# Substitutions in a minibinder against a Nocardia YbaB/EbfC family nucleoid-associated protein

Target: MSDTDPDAALERMMAKVAATQQELAQVRGNGEALGGQVRVTVDIDGRIADLVLDPALHALHLSDVAAAITAAHTTALSWARAAASEIQRDLHEDPCVAAIAHRTAAGGLRKTLARNEPQPIYPDTEQSHPPQVSESGW

Starting binder: SMALILADRMDRVLTFMREELPDLPLIEKAFRMGMEIIEDALRRASPEMRRLIEEVKRAFEREYEEIRRARQ

Computed backbone of the complex, before any changes:
Amino acid sequence: MSDTDPDAALERMMAKVAATQQELAQVRGNGEALGGQVRVTVDIDGRIADLVLDPALHALHLSDVAAAITAAHTTALSWARAAASEIQRDLHEDPCVAAIAHRTAAGGLRKTLARNEPQPIYPDTEQSHPPQVSESGW
Amino acid sequence: SMALILADRMDRVLTFMREELPDLPLIEKAFRMGMEIIEDALRRASPEMRRLIEEVKRAFEREYEEIRRARQ
Repeated sequence: MSDTDPDAALERMMAKVAATQQELAQVRGNGEALGGQVRVTVDIDGRIADLVLDPALHALHLSDVAAAITAAHTTALSWARAAASEIQRDLHEDPCVAAIAHRTAAGGLRKTLARNEPQPIYPDTEQSHPPQVSESGW
Repeated sequence: SMALILADRMDRVLTFMREELPDLPLIEKAFRMGMEIIEDALRRASPEMRRLIEEVKRAFEREYEEIRRARQ
């Protein structure tokens, strides 16, 4: 019955948030292709933390190697996201956090990120406005 | 992405400030603890992710100022 102390509730919530951030930062996903000749490790953002290519790959067409890397990366990312989902689910099961989660209005900070998408690639201004679908693109 | 996850968490901290904390000293404590979490994320962030986390930081600061002013 003493679980309503606001200072203690704050400490518990913030410790959980901080610990979860640390766990997420440690998540890695692994993927491989071509019998292990291509191995990819990623973090939860999909950034490649490690890429290992067996020297025997030099005998393959580069397009096959590229496809293998893409496949391994996709697998690695799926595992990283599954692990991240497990960690996030554990946070939502904490009673203090769960009560807040359903009361949180549409997330203002998430909306701010969506509104501030990466700036567009600036077009090359030498290309004024030519029709460019014609013959030249290949 | 890490920035979107952080933003979601900081939104929950802001809701906690509004709805569960009874006075400005505790709201300020929550703000300082939230800023430490954001700064830790910045230390680990890639260059691309750093820009997004900076946006989260600014928005968190703005929302805190509004909460503080409303409670004075």

All structures and binding effects here are computed, not measured, and may be mistaken.

## Trial 1: Met33→Lys and Gly34→Ala

Q: In the binder's second helix, Met33 rests against target Leu10 and Met14, and Gly34 grazes that methionine. What do lysine and alanine do here?

A: The pair is expected to help and becomes the best design so far. Lys33 keeps the Met14 contact and forms a salt bridge with target Glu11. Ala34 adds little contact but may steady the helix; this trial cannot divide the credit.

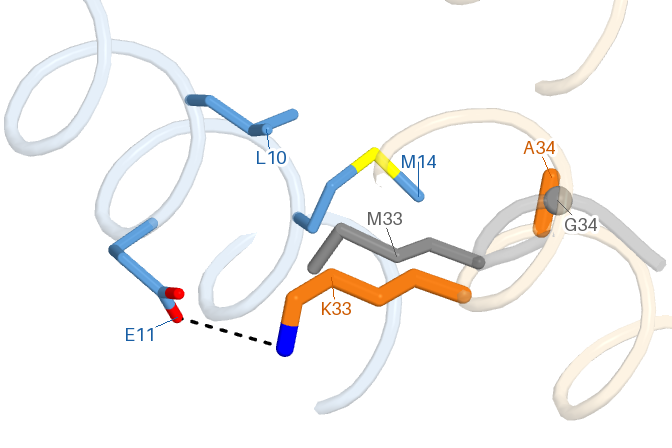
Met33→Lys and Gly34→Ala beside target Leu10, Glu11 and Met14, with old side chains gray, new ones orange and target residues blue. In every panel, a dashed line is a polar contact in that particular model; the text goes by what most predictions agree on, which may be fewer bonds.

## Trial 2: Ala41→Leu

Q: Ala41, further along that helix, only brushes target Gln21. Does a longer side chain matter?

A: The prediction hardly moves, and Ala41 stays. Leucine also just brushes Gln21, so its bulk apparently finds little to grip.

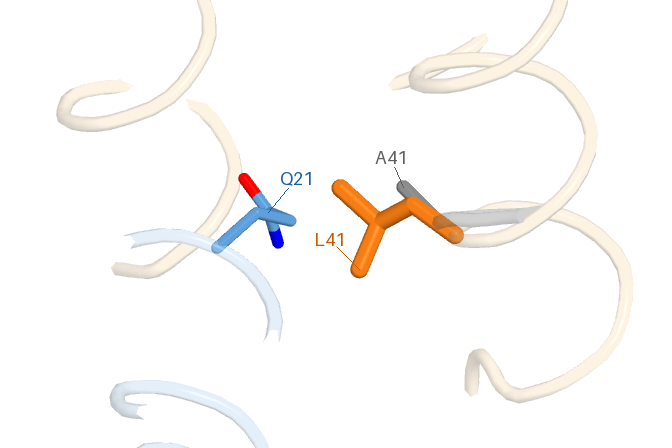
Ala41→Leu near target Gln21.

## Trial 3: Val13→Leu

Q: Val13, in the binder's first helix, touches target Met14. How does leucine compare?

A: It comes out behind in the prediction. Leu13 reaches target Met13 and Val17 too, but binder Ile37 loses target Ala18 and Gln21. The larger side chain may push the neighboring helix away.

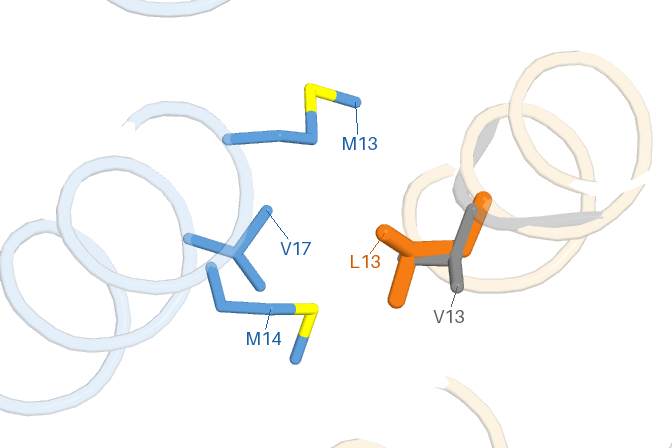
Val13→Leu with target Met13, Met14 and Val17.

## Trial 4: Asp11→Asn and Ala34→Ser

Q: Binder Asp11 hydrogen-bonds to the backbone of target Leu109 and Arg110, while Ala34 skims target Met14. What follows from asparagine and serine?

A: A predicted loss follows. Asn11 stays beside target Gly107 and Leu109 but makes neither hydrogen bond, and Ser34 still skims Met14. A neutral amide probably suits backbone NH groups less than a carboxylate does, though serine could also weaken its helix.

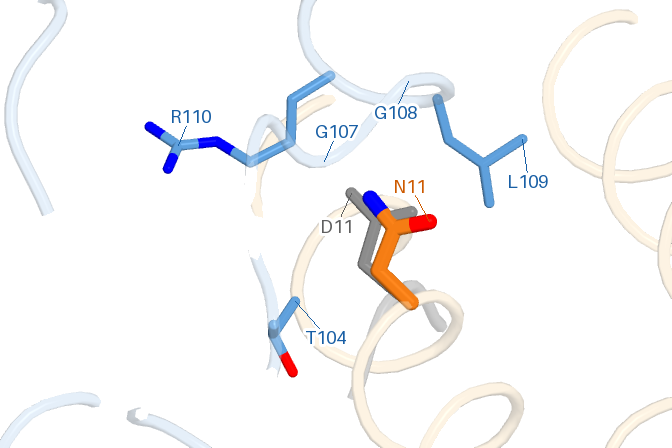
Asp11→Asn beside target Gly107, Gly108, Leu109 and Arg110.

## Trial 5: Lys33→Gln

Q: Binder Lys33 pairs with target Glu11 and lies against Met14. What if it becomes glutamine?

A: This is expected to hurt. Gln33 retains Met14 but loses the salt bridge, suggesting that the positive charge matters.

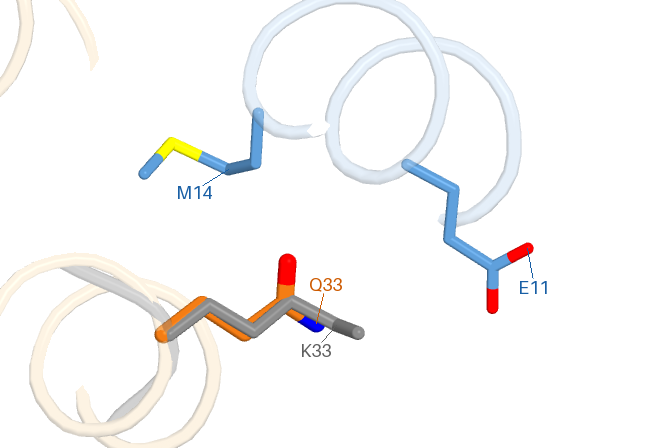
Lys33→Gln with target Glu11 and Met14.

## Trial 6: Ala30→Trp

Q: Ala30, in the binder's second helix, sits against target Leu10. How does tryptophan fare?

A: It falls far behind in the prediction. Trp30 touches target Leu10, Glu11 and Met14 and hydrogen-bonds to Asp7, yet the binder's first helix loses target His92 and Cys96. The ring probably shifts a close fit.

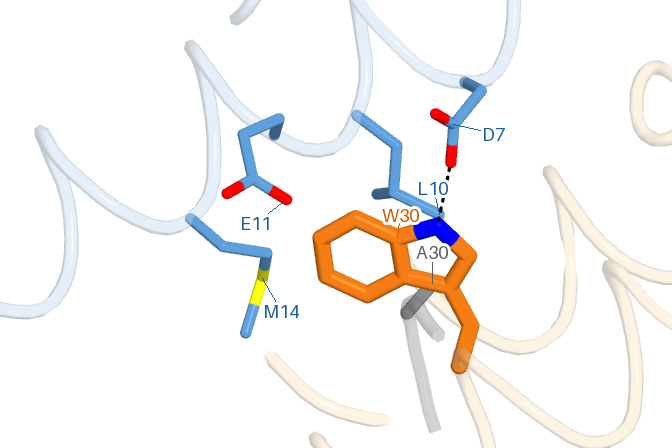
Ala30→Trp among target Asp7, Leu10, Glu11 and Met14.

## Trial 7: Phe16→His

Q: Phe16, in the binder's first helix, nestles among target Ala9, Leu10, Met13, Cys96 and Ile100. What is the effect of histidine?

A: The result is a predicted loss. Of those partners, His16 keeps only Met13. A polar ring seems poorly matched to this greasy patch.

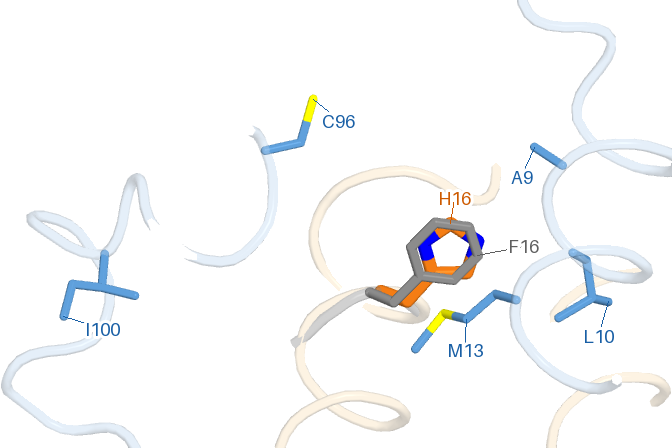
Phe16→His with target Ala9, Leu10, Met13, Cys96 and Ile100.

## Trial 8: Asp11→Ile and Asp40→Gln

Q: Binder Asp11 bonds to the target backbone at Leu109 and Arg110; Asp40, in the second helix, grazes target Gln21 and Gln22. What happens with isoleucine and glutamine?

A: Together they are expected to hurt badly. Ile11 touches Leu109 and Arg110 but its side chain cannot hydrogen-bond, and Gln40 has no lasting partner. Binder Ala7 and Leu14 also lose Leu109. Position 11 is the likelier cause, though it is not isolated.

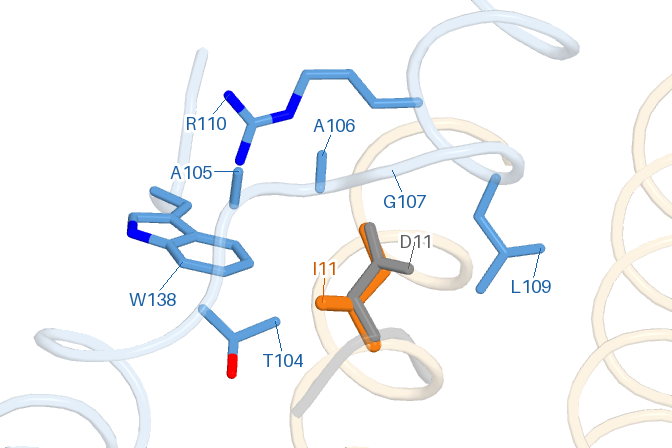
Asp11→Ile near target Thr104, Gly107, Leu109 and Arg110.

## Trial 9: Ala45→Val and Phe60→Ile

Q: Ala45, in a binder loop, makes no lasting target contact, while Phe60, in the third helix, leans on target Leu109. How do valine and isoleucine do?

A: The predicted loss is large. The binder cannot be placed reliably on the target, so contacts offer no explanation, and either substitution could be responsible.

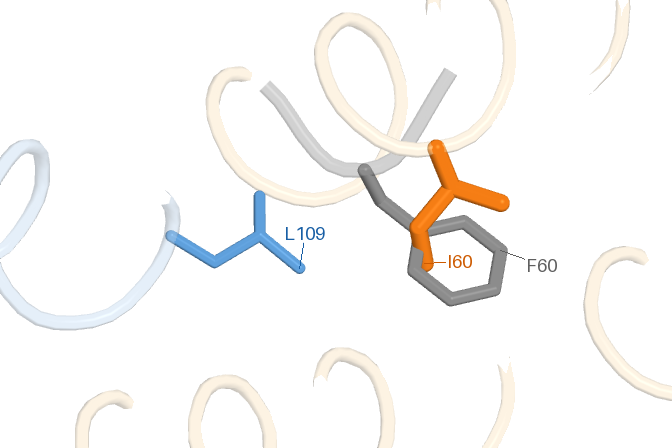
Phe60→Ile with target Leu109.

## Trial 10: Leu21→Ala and Ala30→Trp

Q: Binder Leu21, in a loop, and Ala30 both touch target Leu10. What if the first shrinks while the second grows?

A: The design comes out far behind in the prediction. Ala21 loses contact, Trp30 touches target Asp7 and Leu10, and binder Met2 lets go of target Leu24, Ile44 and Asp45. Trimming Leu21 apparently does not make room for tryptophan.

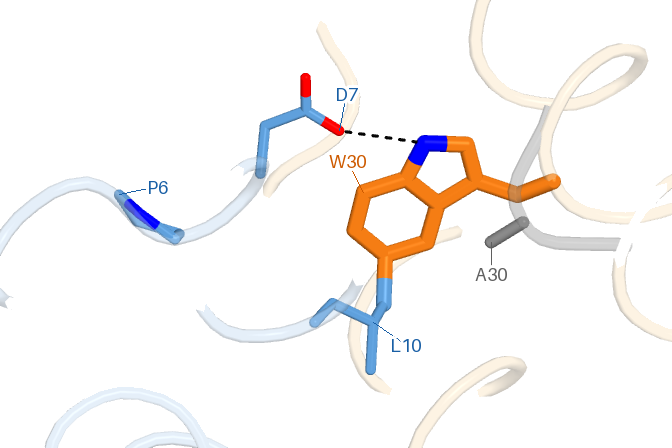
Ala30→Trp with target Pro6, Asp7 and Leu10.

## Trial 11: Asp11→Ala and Leu26→Arg

Q: Binder Asp11 holds the target backbone at Leu109 and Arg110, and Leu26, in the second helix, meets target Pro6 and Asp7. What do alanine and arginine bring?

A: They are expected to hurt. Arg26 gains a salt bridge with Asp7, but Ala11 has no stable contact. Every Asp11 replacement has lost the backbone bonds and fared worse, which implicates that position, although each had a companion substitution.

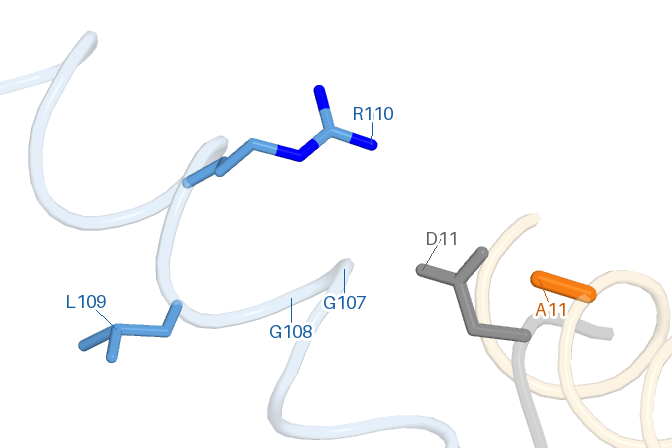
Asp11→Ala beside target Gly107, Gly108, Leu109 and Arg110.

## Trial 12: Lys33→Gln and Glu55→Leu

Q: Binder Lys33 pairs with target Glu11, and Glu55, in the third helix, hydrogen-bonds to target Asn116. How do glutamine and leucine perform together?

A: The prediction puts them behind. Gln33 again loses the salt bridge, and Leu55 touches Asn116 without bonding to it. Since Lys33→Gln alone gives a loss, leucine need not be at fault.

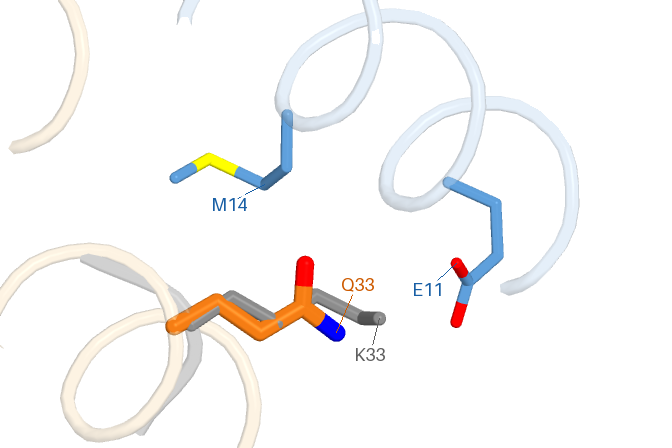
Lys33→Gln next to target Glu11 and Met14.

## Trial 13: Arg12→Ile

Q: Arg12, in the binder's first helix, lies against target His92 and hydrogen-bonds to it. What does isoleucine change?

A: It brings a predicted gain, and this is now the best design so far. Ile12 trades His92 for target Val97 and Ala101. A compact hydrophobic side chain probably suits these nonpolar neighbors better than a long, charged one.

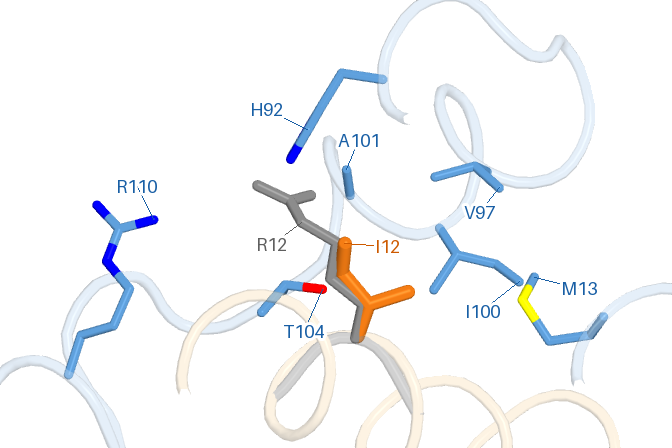
Arg12→Ile with target His92, Val97, Ile100 and Ala101.

## Trial 14: Asp8→Glu and Arg9→Gln

Q: Binder Asp8 hydrogen-bonds to target Gln88 and His92 and pairs with Arg110. Binder Arg9 touches target Val17, Thr20 and Leu91 and bonds to Gln21. What about glutamate and glutamine?

A: The pair comes out ahead in the prediction and is carried forward. Glu8 keeps both hydrogen bonds but drops the salt bridge, while Gln9 bonds to target Gln21 and Gln88. An amide can both donate and accept hydrogen bonds, which may suit these glutamines, but neither substitution is tested alone.

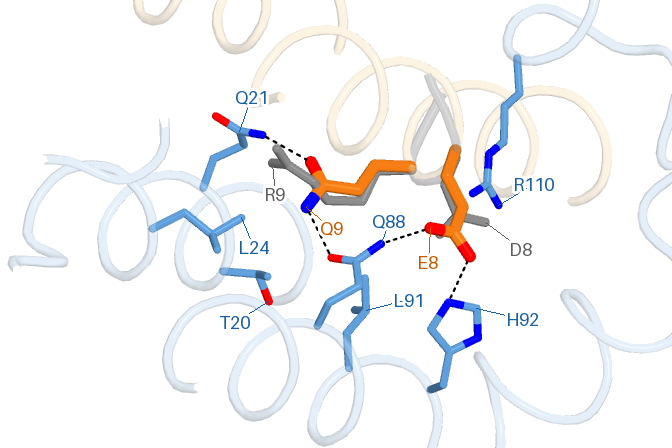
Asp8→Glu and Arg9→Gln with target Gln21, Gln88, His92 and Arg110.

## Trial 15: Phe16→Val and Lys29→Ala

Q: Binder Phe16 covers target Ala9, Leu10, Met13 and Ile100, and Lys29 forms salt bridges with target Asp7 and Glu11. What comes of shortening both?

A: The prediction is about level, and neither is kept. Val16 retains Met13 and Ile100, while Ala29 loses both bridges. Given the histidine result, nonpolar character may matter more than size at position 16. The contacts do not explain why the lost bridges cost so little.

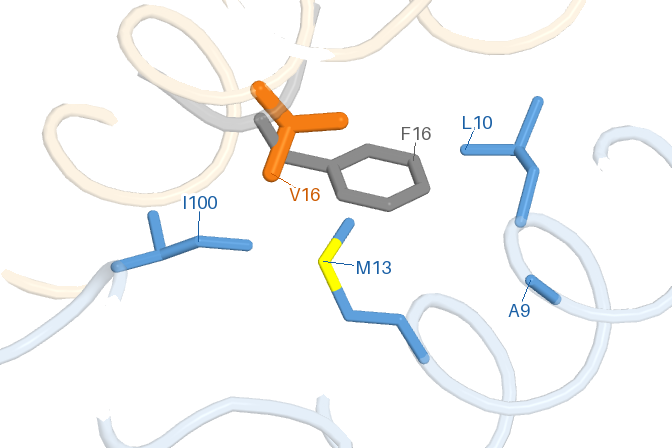
Phe16→Val with target Ala9, Leu10, Met13 and Ile100.

## Trial 16: Ile37→Leu and Glu55→Val

Q: Binder Ile37 rests on target Val17, Ala18 and Gln21, and Glu55 now touches target Leu113. How do leucine and valine compare?

A: No clear change is predicted, so the best design so far stands. Leu37 keeps Val17 and Ala18, and Val55 meets Leu113 and Asn116. Similar nonpolar contacts probably explain the tie.

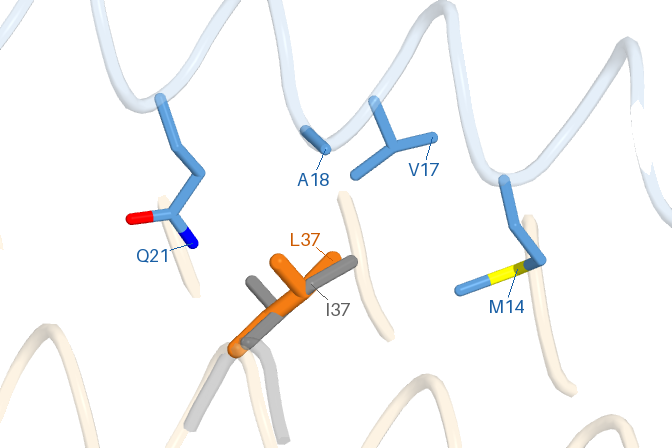
Ile37→Leu with target Val17, Ala18 and Gln21.

## Trial 17: Glu20→Ile

Q: Glu20, ending the binder's first helix, touches target Ile100 and pairs with Arg103. What does removing its charge do?

A: The predicted effect is neutral, and Glu20 remains. Ile20 keeps Ile100 without the salt bridge, perhaps affordable because binder Glu19 also pairs with Arg103.

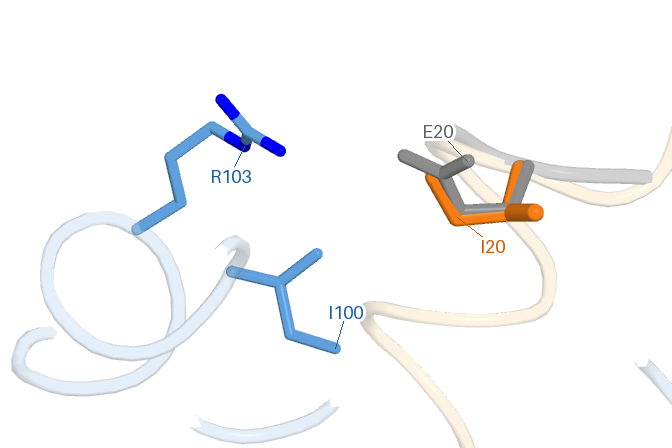
Glu20→Ile with target Ile100 and Arg103.

## Trial 18: Ala7→Phe

Q: Ala7, in the binder's first helix, sits against target Leu109 and Arg110. What happens with an aromatic ring?

A: The designs roughly tie in the prediction, and alanine stays. Phe7 reaches target Tyr122 instead, while binder Asp11 loses its backbone bonds. The new contact may compensate, so those bonds are not always indispensable.

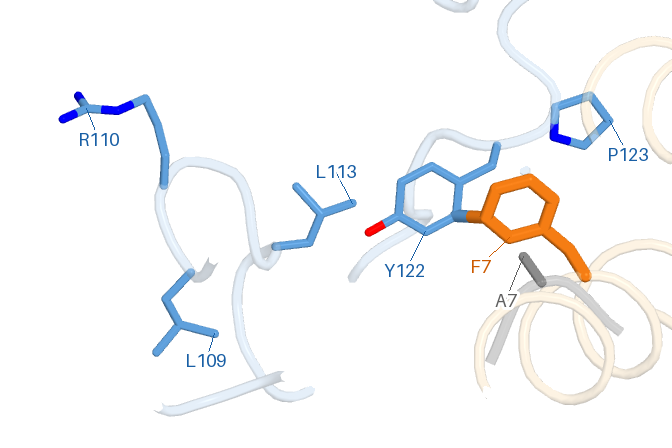
Ala7→Phe near target Leu109, Arg110 and Tyr122.

## Trial 19: Arg44→Asp and Phe60→Ile

Q: Binder Arg44 hydrogen-bonds to target Gln21 and touches Ala25, while Phe60 contacts target Leu109. What results from aspartate and isoleucine?

A: The prediction shows little difference, and neither is adopted. Asp44 only grazes target Arg47, and Ile60 skims Leu109, so the old contacts seem dispensable. This points to Ala45→Val, or its combination with Ile60, as the trouble in trial 9.

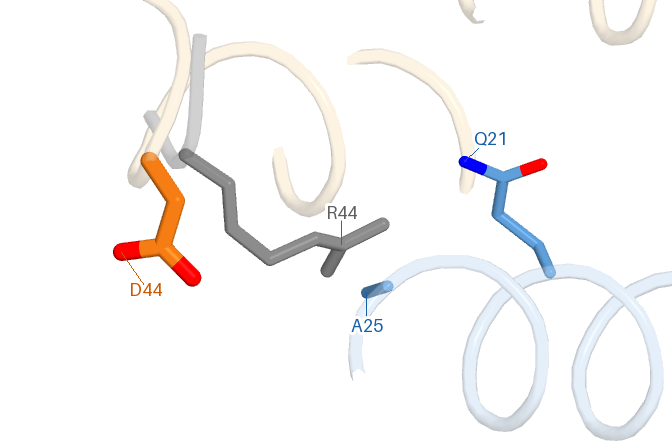
Arg44→Asp with target Gln21 and Ala25.

## The final design

The best design overall comes from trial 14: SMALILAEQMDIVLTFMREELPDLPLIEKAFRKAMEIIEDALRRASPEMRRLIEEVKRAFEREYEEIRRARQ

It carries Asp8→Glu, Arg9→Gln, Arg12→Ile, Met33→Lys and Gly34→Ala, and comes out far ahead of the starting binder in the prediction, with a confidently modelled interface.

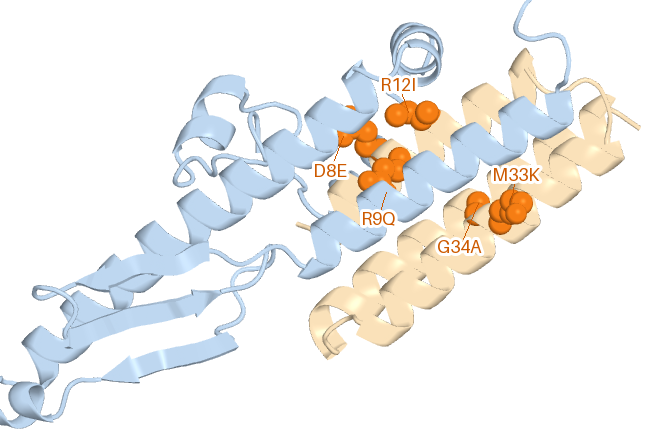
The final complex, with the target pale blue, the binder pale orange and side chains that differ from the start as orange spheres.

## What this target wants from a binder

The predictions favor a first helix that combines polar anchors with nonpolar packing. Binder Asp11 meets the backbone of target Leu109 and Arg110, and Glu8 and Gln9, favored as a pair, bond to target Gln21, Gln88 and His92. Position 12 suits a compact hydrophobic side chain against target Val97 and Ala101, and position 16 a nonpolar one against target Met13 and Ile100. In the second helix, a positive charge at position 33 complements target Glu11.

They disfavor tryptophan at binder position 30, leucine in place of Val13, histidine at 16 and, less certainly, replacing Asp11 or putting valine at 45. Extra contacts alone do not guarantee a predicted gain, since added bulk can cost contacts elsewhere.